# A nanobody interface with a Mop domain-containing protein

A surface that mixes carboxylates, exposed backbone and small hydrophobic patches poses a chemical problem: a binder must cover the nonpolar parts while replacing the water around any polar groups it buries. Such a site, on a Mop domain-containing protein from a Gemmatimonadota bacterium, was the target of a 122-residue nanobody. All structures and outcomes were computed, and binding was never measured.

Target sequence: MTPENLFRVDLPAGDGVKTVRVGSIALVVMTDRTGPAVVAVPPTDIFVSREPLPSSARNVFKGRVTGMAIEHRGAGVHVRADMGGVELVAAVTAEAAQDLALNPGGAVVFSFKATAVQVF

Starting nanobody: QVQLVESGGGLVQPGGSLRLSCAASGFTFGNYRMGWYRQAPGKQRELVARFASPTNIKYADSVKGRFTISGDNAKNTVYLQMNSLKPEDTAVYYCNAKSVITSPGRPRPDYWGQGTQVTVSS

Computed backbone of the complex, before any changes:
Amino acid sequence: MTPENLFRVDLPAGDGVKTVRVGSIALVVMTDRTGPAVVAVPPTDIFVSREPLPSSARNVFKGRVTGMAIEHRGAGVHVRADMGGVELVAAVTAEAAQDLALNPGGAVVFSFKATAVQVF
Amino acid sequence: QVQLVESGGGLVQPGGSLRLSCAASGFTFGNYRMGWYRQAPGKQRELVARFASPTNIKYADSVKGRFTISGDNAKNTVYLQMNSLKPEDTAVYYCNAKSVITSPGRPRPDYWGQGTQVTVSS
């Protein structure tokens, strides 16, 4: 299995909620760490929807589906989407993928909390 | 809170038509799969039609070609147009909304209306 949604970043000074650049997008991260780090967003912590959610998630990205692959262990689907030049991967069930009508080129929204971003 | 209210049921002769409406409040349709189900006396509730997106619409075989599901996002309302009605279509018809928002390991919540009676009889 290949790790997904890993990015090398330079975390700004300060404690708590921070914004960090990943290519053309900004991730909101909850951390007290400063300096060079790797951040990761587990695909299972990403909410996938057609329209932005009325929620507390600080990371909300609109993008287009670039690919889908069946996850051999979870009976789910990994959905890849381009979020302004940065690719993110979310994990969904097969039924949800059909209901969302996910196809390459289709519009999609990925959402996740600042606390879902892991820092290494 | 989400509420679904069905209307448009009634008594109709075989071959007639009815249009059911389901008005939704407390959410927007964009993140929901909408559907119609029916339950005849002594039988289990069965799918009639569901609308996940304009390209993902499903009908029960028994109603294909006769029933059409559609929606009006401005009115937050989904419809079931029922043509060429048969006595076998007699049932309580229920509107259903199921979230398409996904979070692995959690159920996708759904909501049901109270139902509207359709009776097809001479």

Numbering is sequential along each chain and follows no antibody scheme. Residues belong to the nanobody unless marked as the target's. A script chose each round's edits and applied them to the current lead, initially the starting design.

## The acidic helix and the CDR1 edge

In round 1, predicted affinity following R108K turned out lower. In CDR3, R108 had rested against target A96 and D99 and formed a salt bridge with the latter, whereas the lysine variant could not be placed reliably. Since the charge was conserved, arginine's reach or its flat guanidinium group probably mattered at this helix.

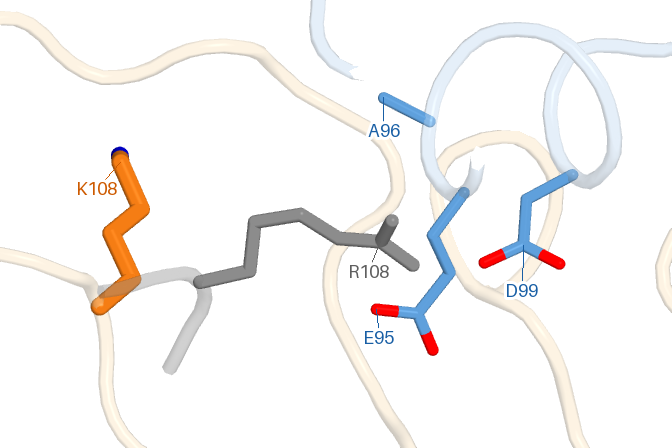
R108K laid onto the earlier pose near target E95, A96 and D99, with the old side chain gray, the new one orange and target residues blue. The close-ups each come from a single predicted structure, whose polar contacts are dashed; a bond that most other predictions lack is treated as absent in the text.

Round 2 compared N31T with the current lead, and the better predicted binder was the lead. In CDR1, N31 had hydrogen-bonded to the backbone of target R50 and E51 and lain against E51. The variant's position was uncertain, but the shorter, branched threonine may have been unable to reach that backbone.

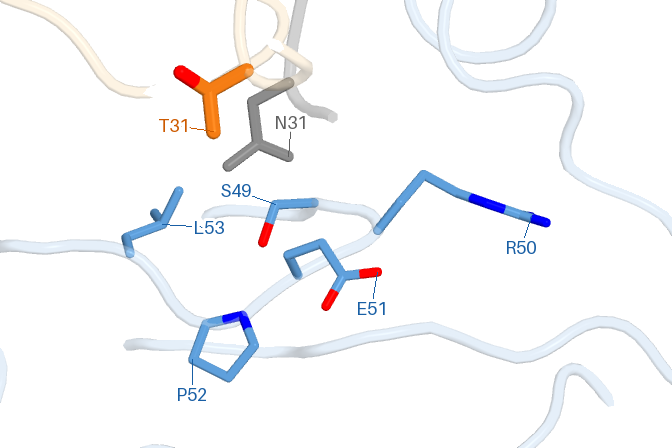
N31T beside target S49, R50, E51, P52 and L53.

## The CDR3 tip and the supporting loops

Round 3 tested P104R, and the prediction was, in a word, better. The CDR3 proline had simply leaned on target T44. Arginine formed a salt bridge with target E71, lay along target A91 and V92, and made a backbone hydrogen bond with A91. Both the positive charge and the backbone NH, which proline lacks, plausibly helped. The edit was carried forward.

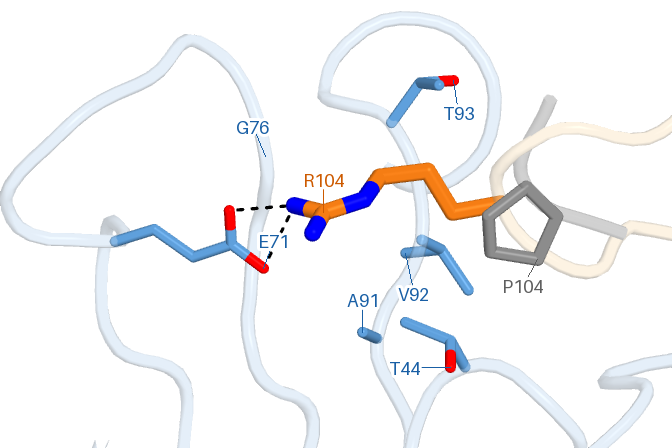
P104R among target T44, E71, A91 and V92.

In the modelled complex of round 4, the G30K variant bound less favorably than the current lead. Its backbone still hydrogen-bonded to target R50, and the lysine met target E51. However, N31 lost its contact with E51, and Y32 its backbone bond to target R50, suggesting that the long side chain disturbed its CDR1 neighbours.

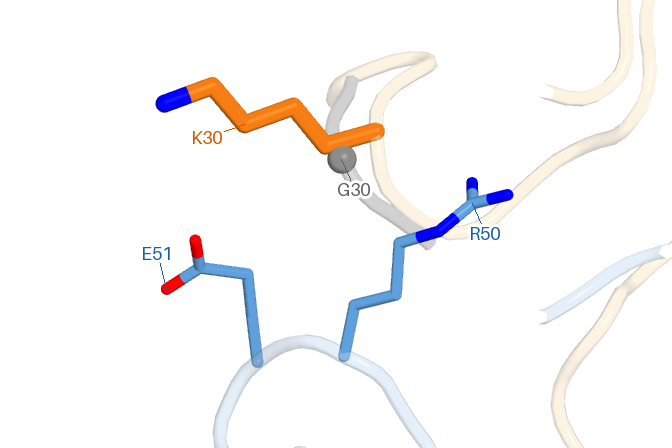
G30K next to target R50 and E51.

Round 5 introduced V100L+T102V+S103A+G105S, and predicted affinity went up. L100 touched only target D99, where valine had also reached target R50 and L100. V102 kept the backbone pairing with target V48 and the packing against target V92 and A96, and added nonpolar contact with V48. A103 stayed against target F47 but gave up serine's bond to the backbone of target T44.

Where glycine had made no lasting contact, S105 hydrogen-bonded to target T44 and D45. Nearby, R104 engaged target T44 and I101 reached target F47, while Y32 lost a backbone bond to target R50. All four edits were carried forward, and this round could not apportion credit among them.

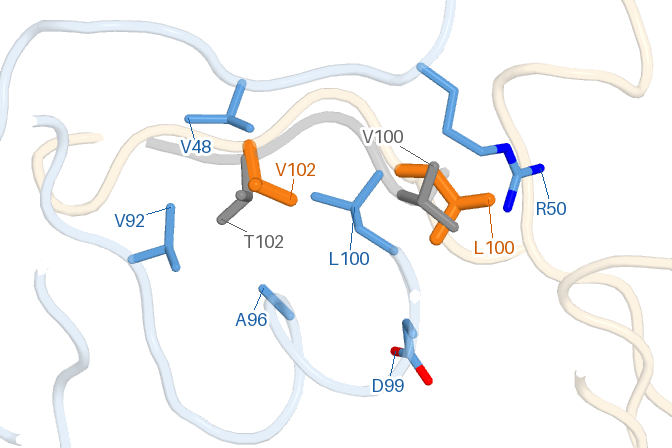
T102V and V100L with target V48, R50, V92, A96, D99 and L100.

In round 6, computed affinity following R50H+K98G+L100F+R104S turned out far lower. The nanobody's R50, in CDR2, had only grazed target D99, against which L100 rested. K98 and R104, however, had formed salt bridges with target E95 and E71, respectively. No dependable binding geometry emerged. Removing positive charge opposite an acidic surface was a plausible cause, although no single edit could be blamed.

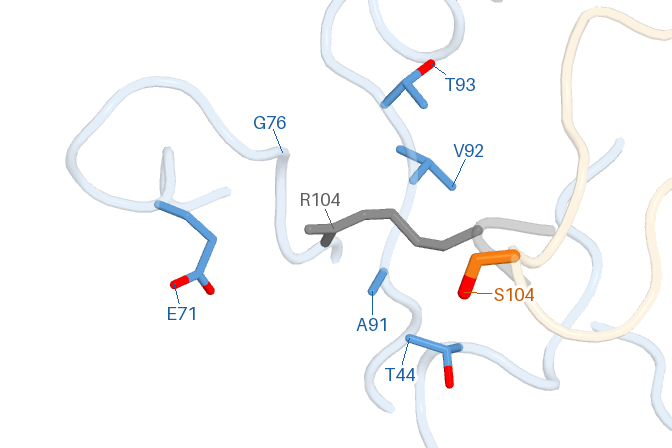
R104S near target T44, E71, A91 and V92.

Between the current lead and the G30D+N31L+V102A+R108N variant of round 7, the lead was by far the better predicted binder. G30 had bonded through its backbone to target R50, with N31 only skimming that region. V102 had nestled among target V48, V92 and A96, and R108 had paired with target E95 and D99. The variant could not be positioned with confidence. Reduced hydrophobic bulk and a more negative charge may both have contributed.

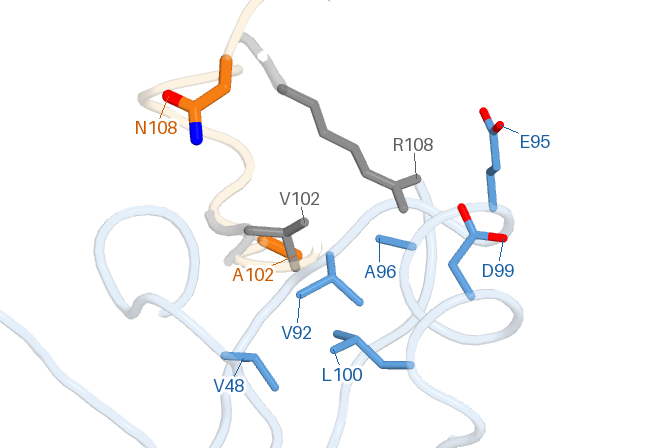
V102A and R108N with target V48, V92, E95, A96 and D99.

For G30S in round 8, the predicted outcome could be summed up as better. Serine retained glycine's backbone hydrogen bond to target R50, while R108 lost its salt bridge with target E95. These contacts did not explain the gain. The edit joined the current lead.

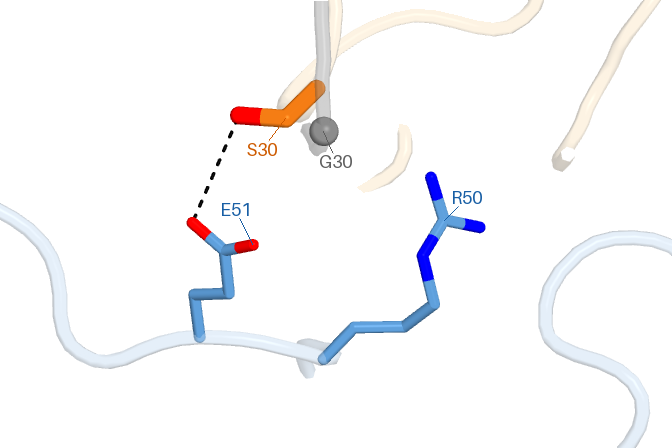
G30S beside target R50 and E51.

In the round 9 model, the R33G variant bound far less favorably than the current lead. From CDR1, R33 had formed salt bridges with target E95 and D99, whereas glycine made no persistent contact. The nanobody's R50 picked up a salt bridge to target D99, but this apparently could not replace an arginine spanning carboxylates on successive helical turns.

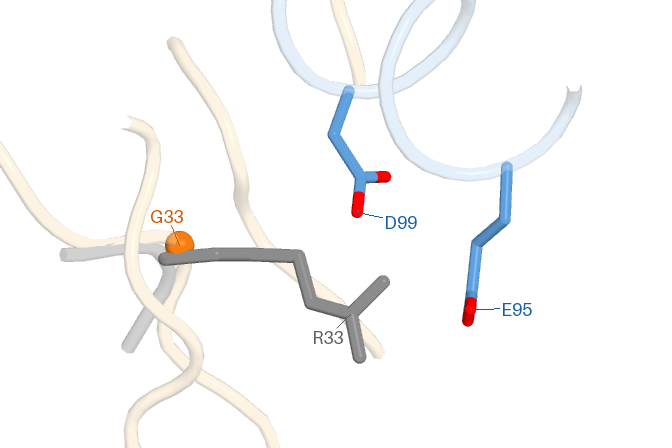
R33G opposite target E95 and D99.

## CDR3 along the target's strands and helices

Round 10 introduced S105L, and predicted affinity fell sharply. Serine had hydrogen-bonded to target D45 and to the backbone of target T44, but leucine only brushed T44. The nanobody shifted on the target, and K98 lost its salt bridge with target E95. A bulky side chain with no hydroxyl seemed poorly suited to this polar spot.

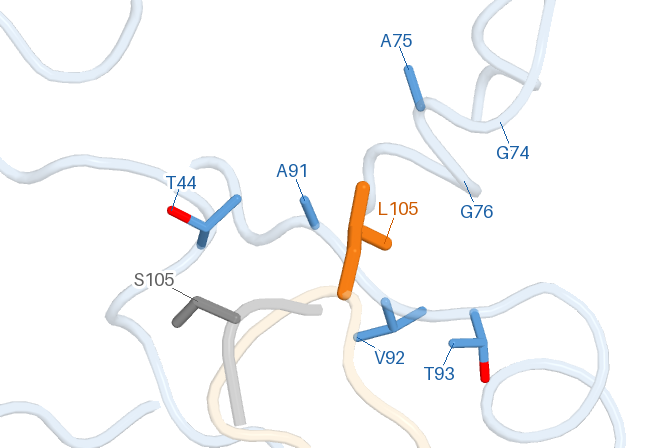
S105L, with the old binder laid onto the new pose, near target T44, G76, A91 and V92.

In round 11, modelled affinity following V102I turned out lower. Isoleucine preserved the backbone pairing with target V48 and the contacts with target V92 and A96, but its side chain met target L100 instead of V48. R108 also came away from target A96. The extra carbon may have been more than this hydrophobic patch could comfortably hold.

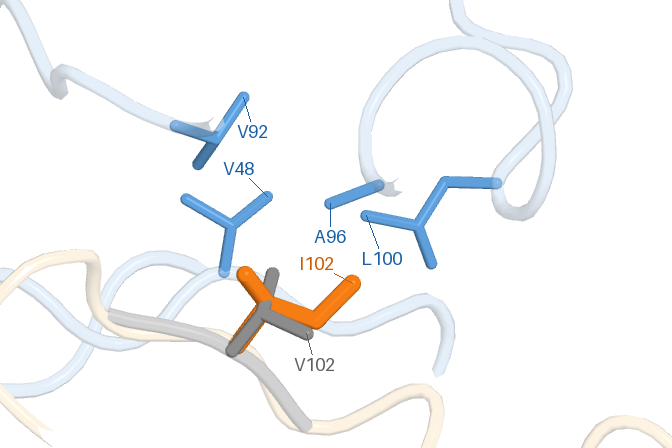
V102I among target V48, V92, A96 and L100.

Round 12 set the reversion A103S against the current lead, and the lead was the better predicted binder. Either residue rested on target F47. With serine, however, R104 lost its backbone bond to target T44 and S105 its bond to target D45, although R108 regained target E95. This isolated one edit from round 5 and suggested that alanine helped by keeping its neighbours aligned.

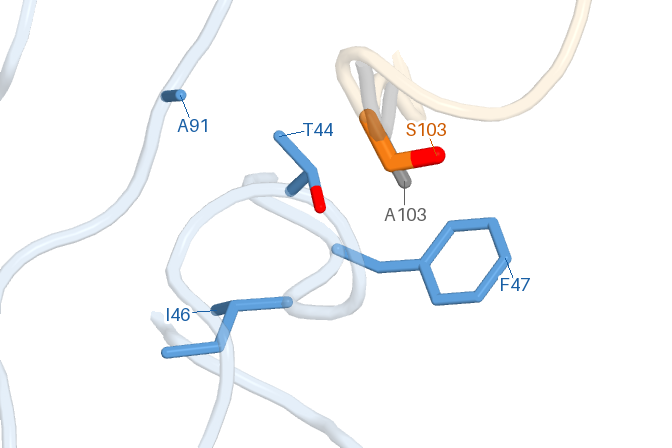
A103S with target T44, I46, F47 and A91.

The prediction for L100P in round 13 was, in a word, worse. Leucine had lain against target D99 and L100, whereas proline contacted target L53. Along the target helix, N56 lost its bond to the backbone of target D99, K98 its salt bridge with target E95 and R108 its contact with target A96, although R108 gained packing against D99. Proline's constrained backbone may have drawn the loop out of position.

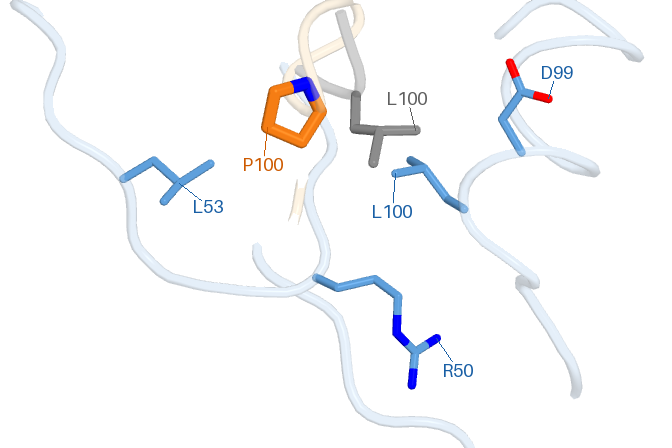
L100P near target R50, L53, D99 and L100.

In the computed complex of round 14, the S105M variant bound far less favorably than the current lead. Methionine still touched target T44 but lost the hydrogen bonds to target T44 and D45. The R104 backbone bond to target T44 and the K98 salt bridge with target E95 also disappeared. New bonds from N31 to the backbone of target R50 and E51, and from R108 to target E95, evidently did not compensate. As with leucine, added bulk and the missing hydroxyl were likely causes.

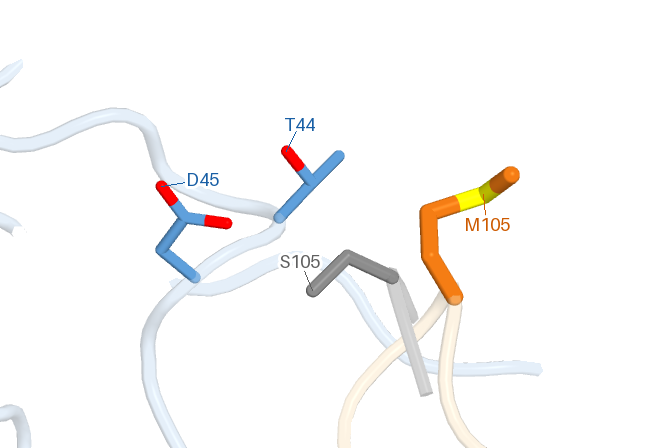
S105M beside target T44 and D45.

Round 15 introduced R104K, and predicted affinity stayed about level. Lysine reproduced the salt bridge with target E71, the backbone bonds with target T44 and A91, and the surrounding packing, while R108 added a salt bridge with target E95. A long, positive side chain of either kind appeared sufficient here. The current lead kept its arginine.

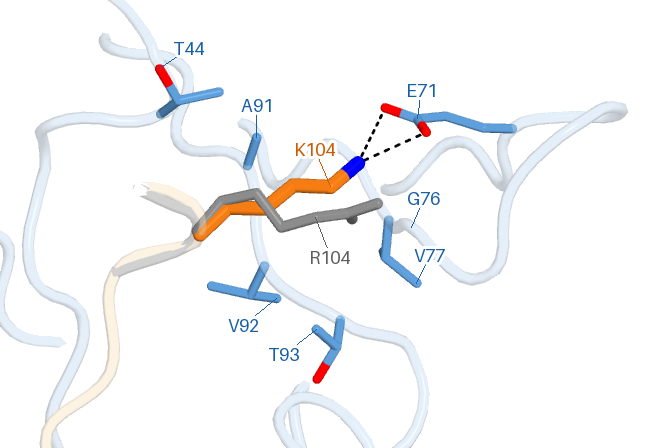
R104K among target T44, E71, A91 and V92.

In round 16, predicted affinity following V102N turned out far lower. Asparagine kept the backbone pairing with target V48 and added a hydrogen bond to the backbone of target T93, but no longer packed against V48. In CDR2, A52 lost its backbone bond to target R50. The new bond probably did not repay the cost of placing an amide against nonpolar residues.

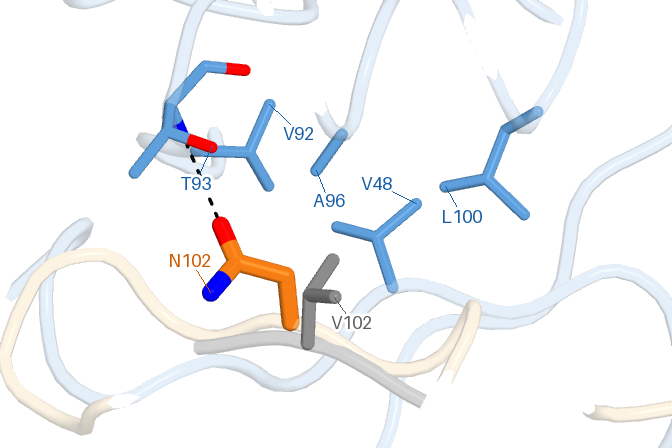
V102N with target V48, V92, T93 and A96.

## The interface as a whole

The best design was the lead established in round 8, carrying G30S+V100L+T102V+S103A+P104R+G105S. It was predicted to bind far better than the starting nanobody, and its interface was modelled with confidence.

Final nanobody: QVQLVESGGGLVQPGGSLRLSCAASGFTFSNYRMGWYRQAPGKQRELVARFASPTNIKYADSVKGRFTISGDNAKNTVYLQMNSLKPEDTAVYYCNAKSLIVARSRPRPDYWGQGTQVTVSS

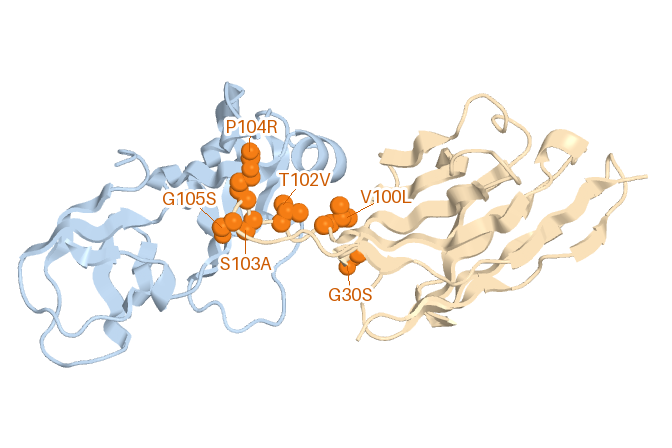
The whole final complex, with the target pale blue, the binder pale orange and side chains that differ from the start as orange spheres.

The predictions favored positive side chains facing the target's acids: R33, K98 and R108 at the helix bearing target E95 and D99, and arginine or lysine at 104 for target E71. Within CDR3, they favored leucine at 100 against the helix, valine at 102 among target V48, V92 and A96, alanine at 103 on target F47, and serine at 105 beside target T44 and D45. This stretch also paired its backbone with target T44, V48 and A91. In CDR1, they preferred serine at 30, and asparagine over threonine at 31.

The single edits most strongly disfavored were removal of the R33 side chain, a polar amide at 102 and large nonpolar residues at 105. The predictions also argued against lysine at 30 or 108, proline at 100, isoleucine at 102 and serine at 103.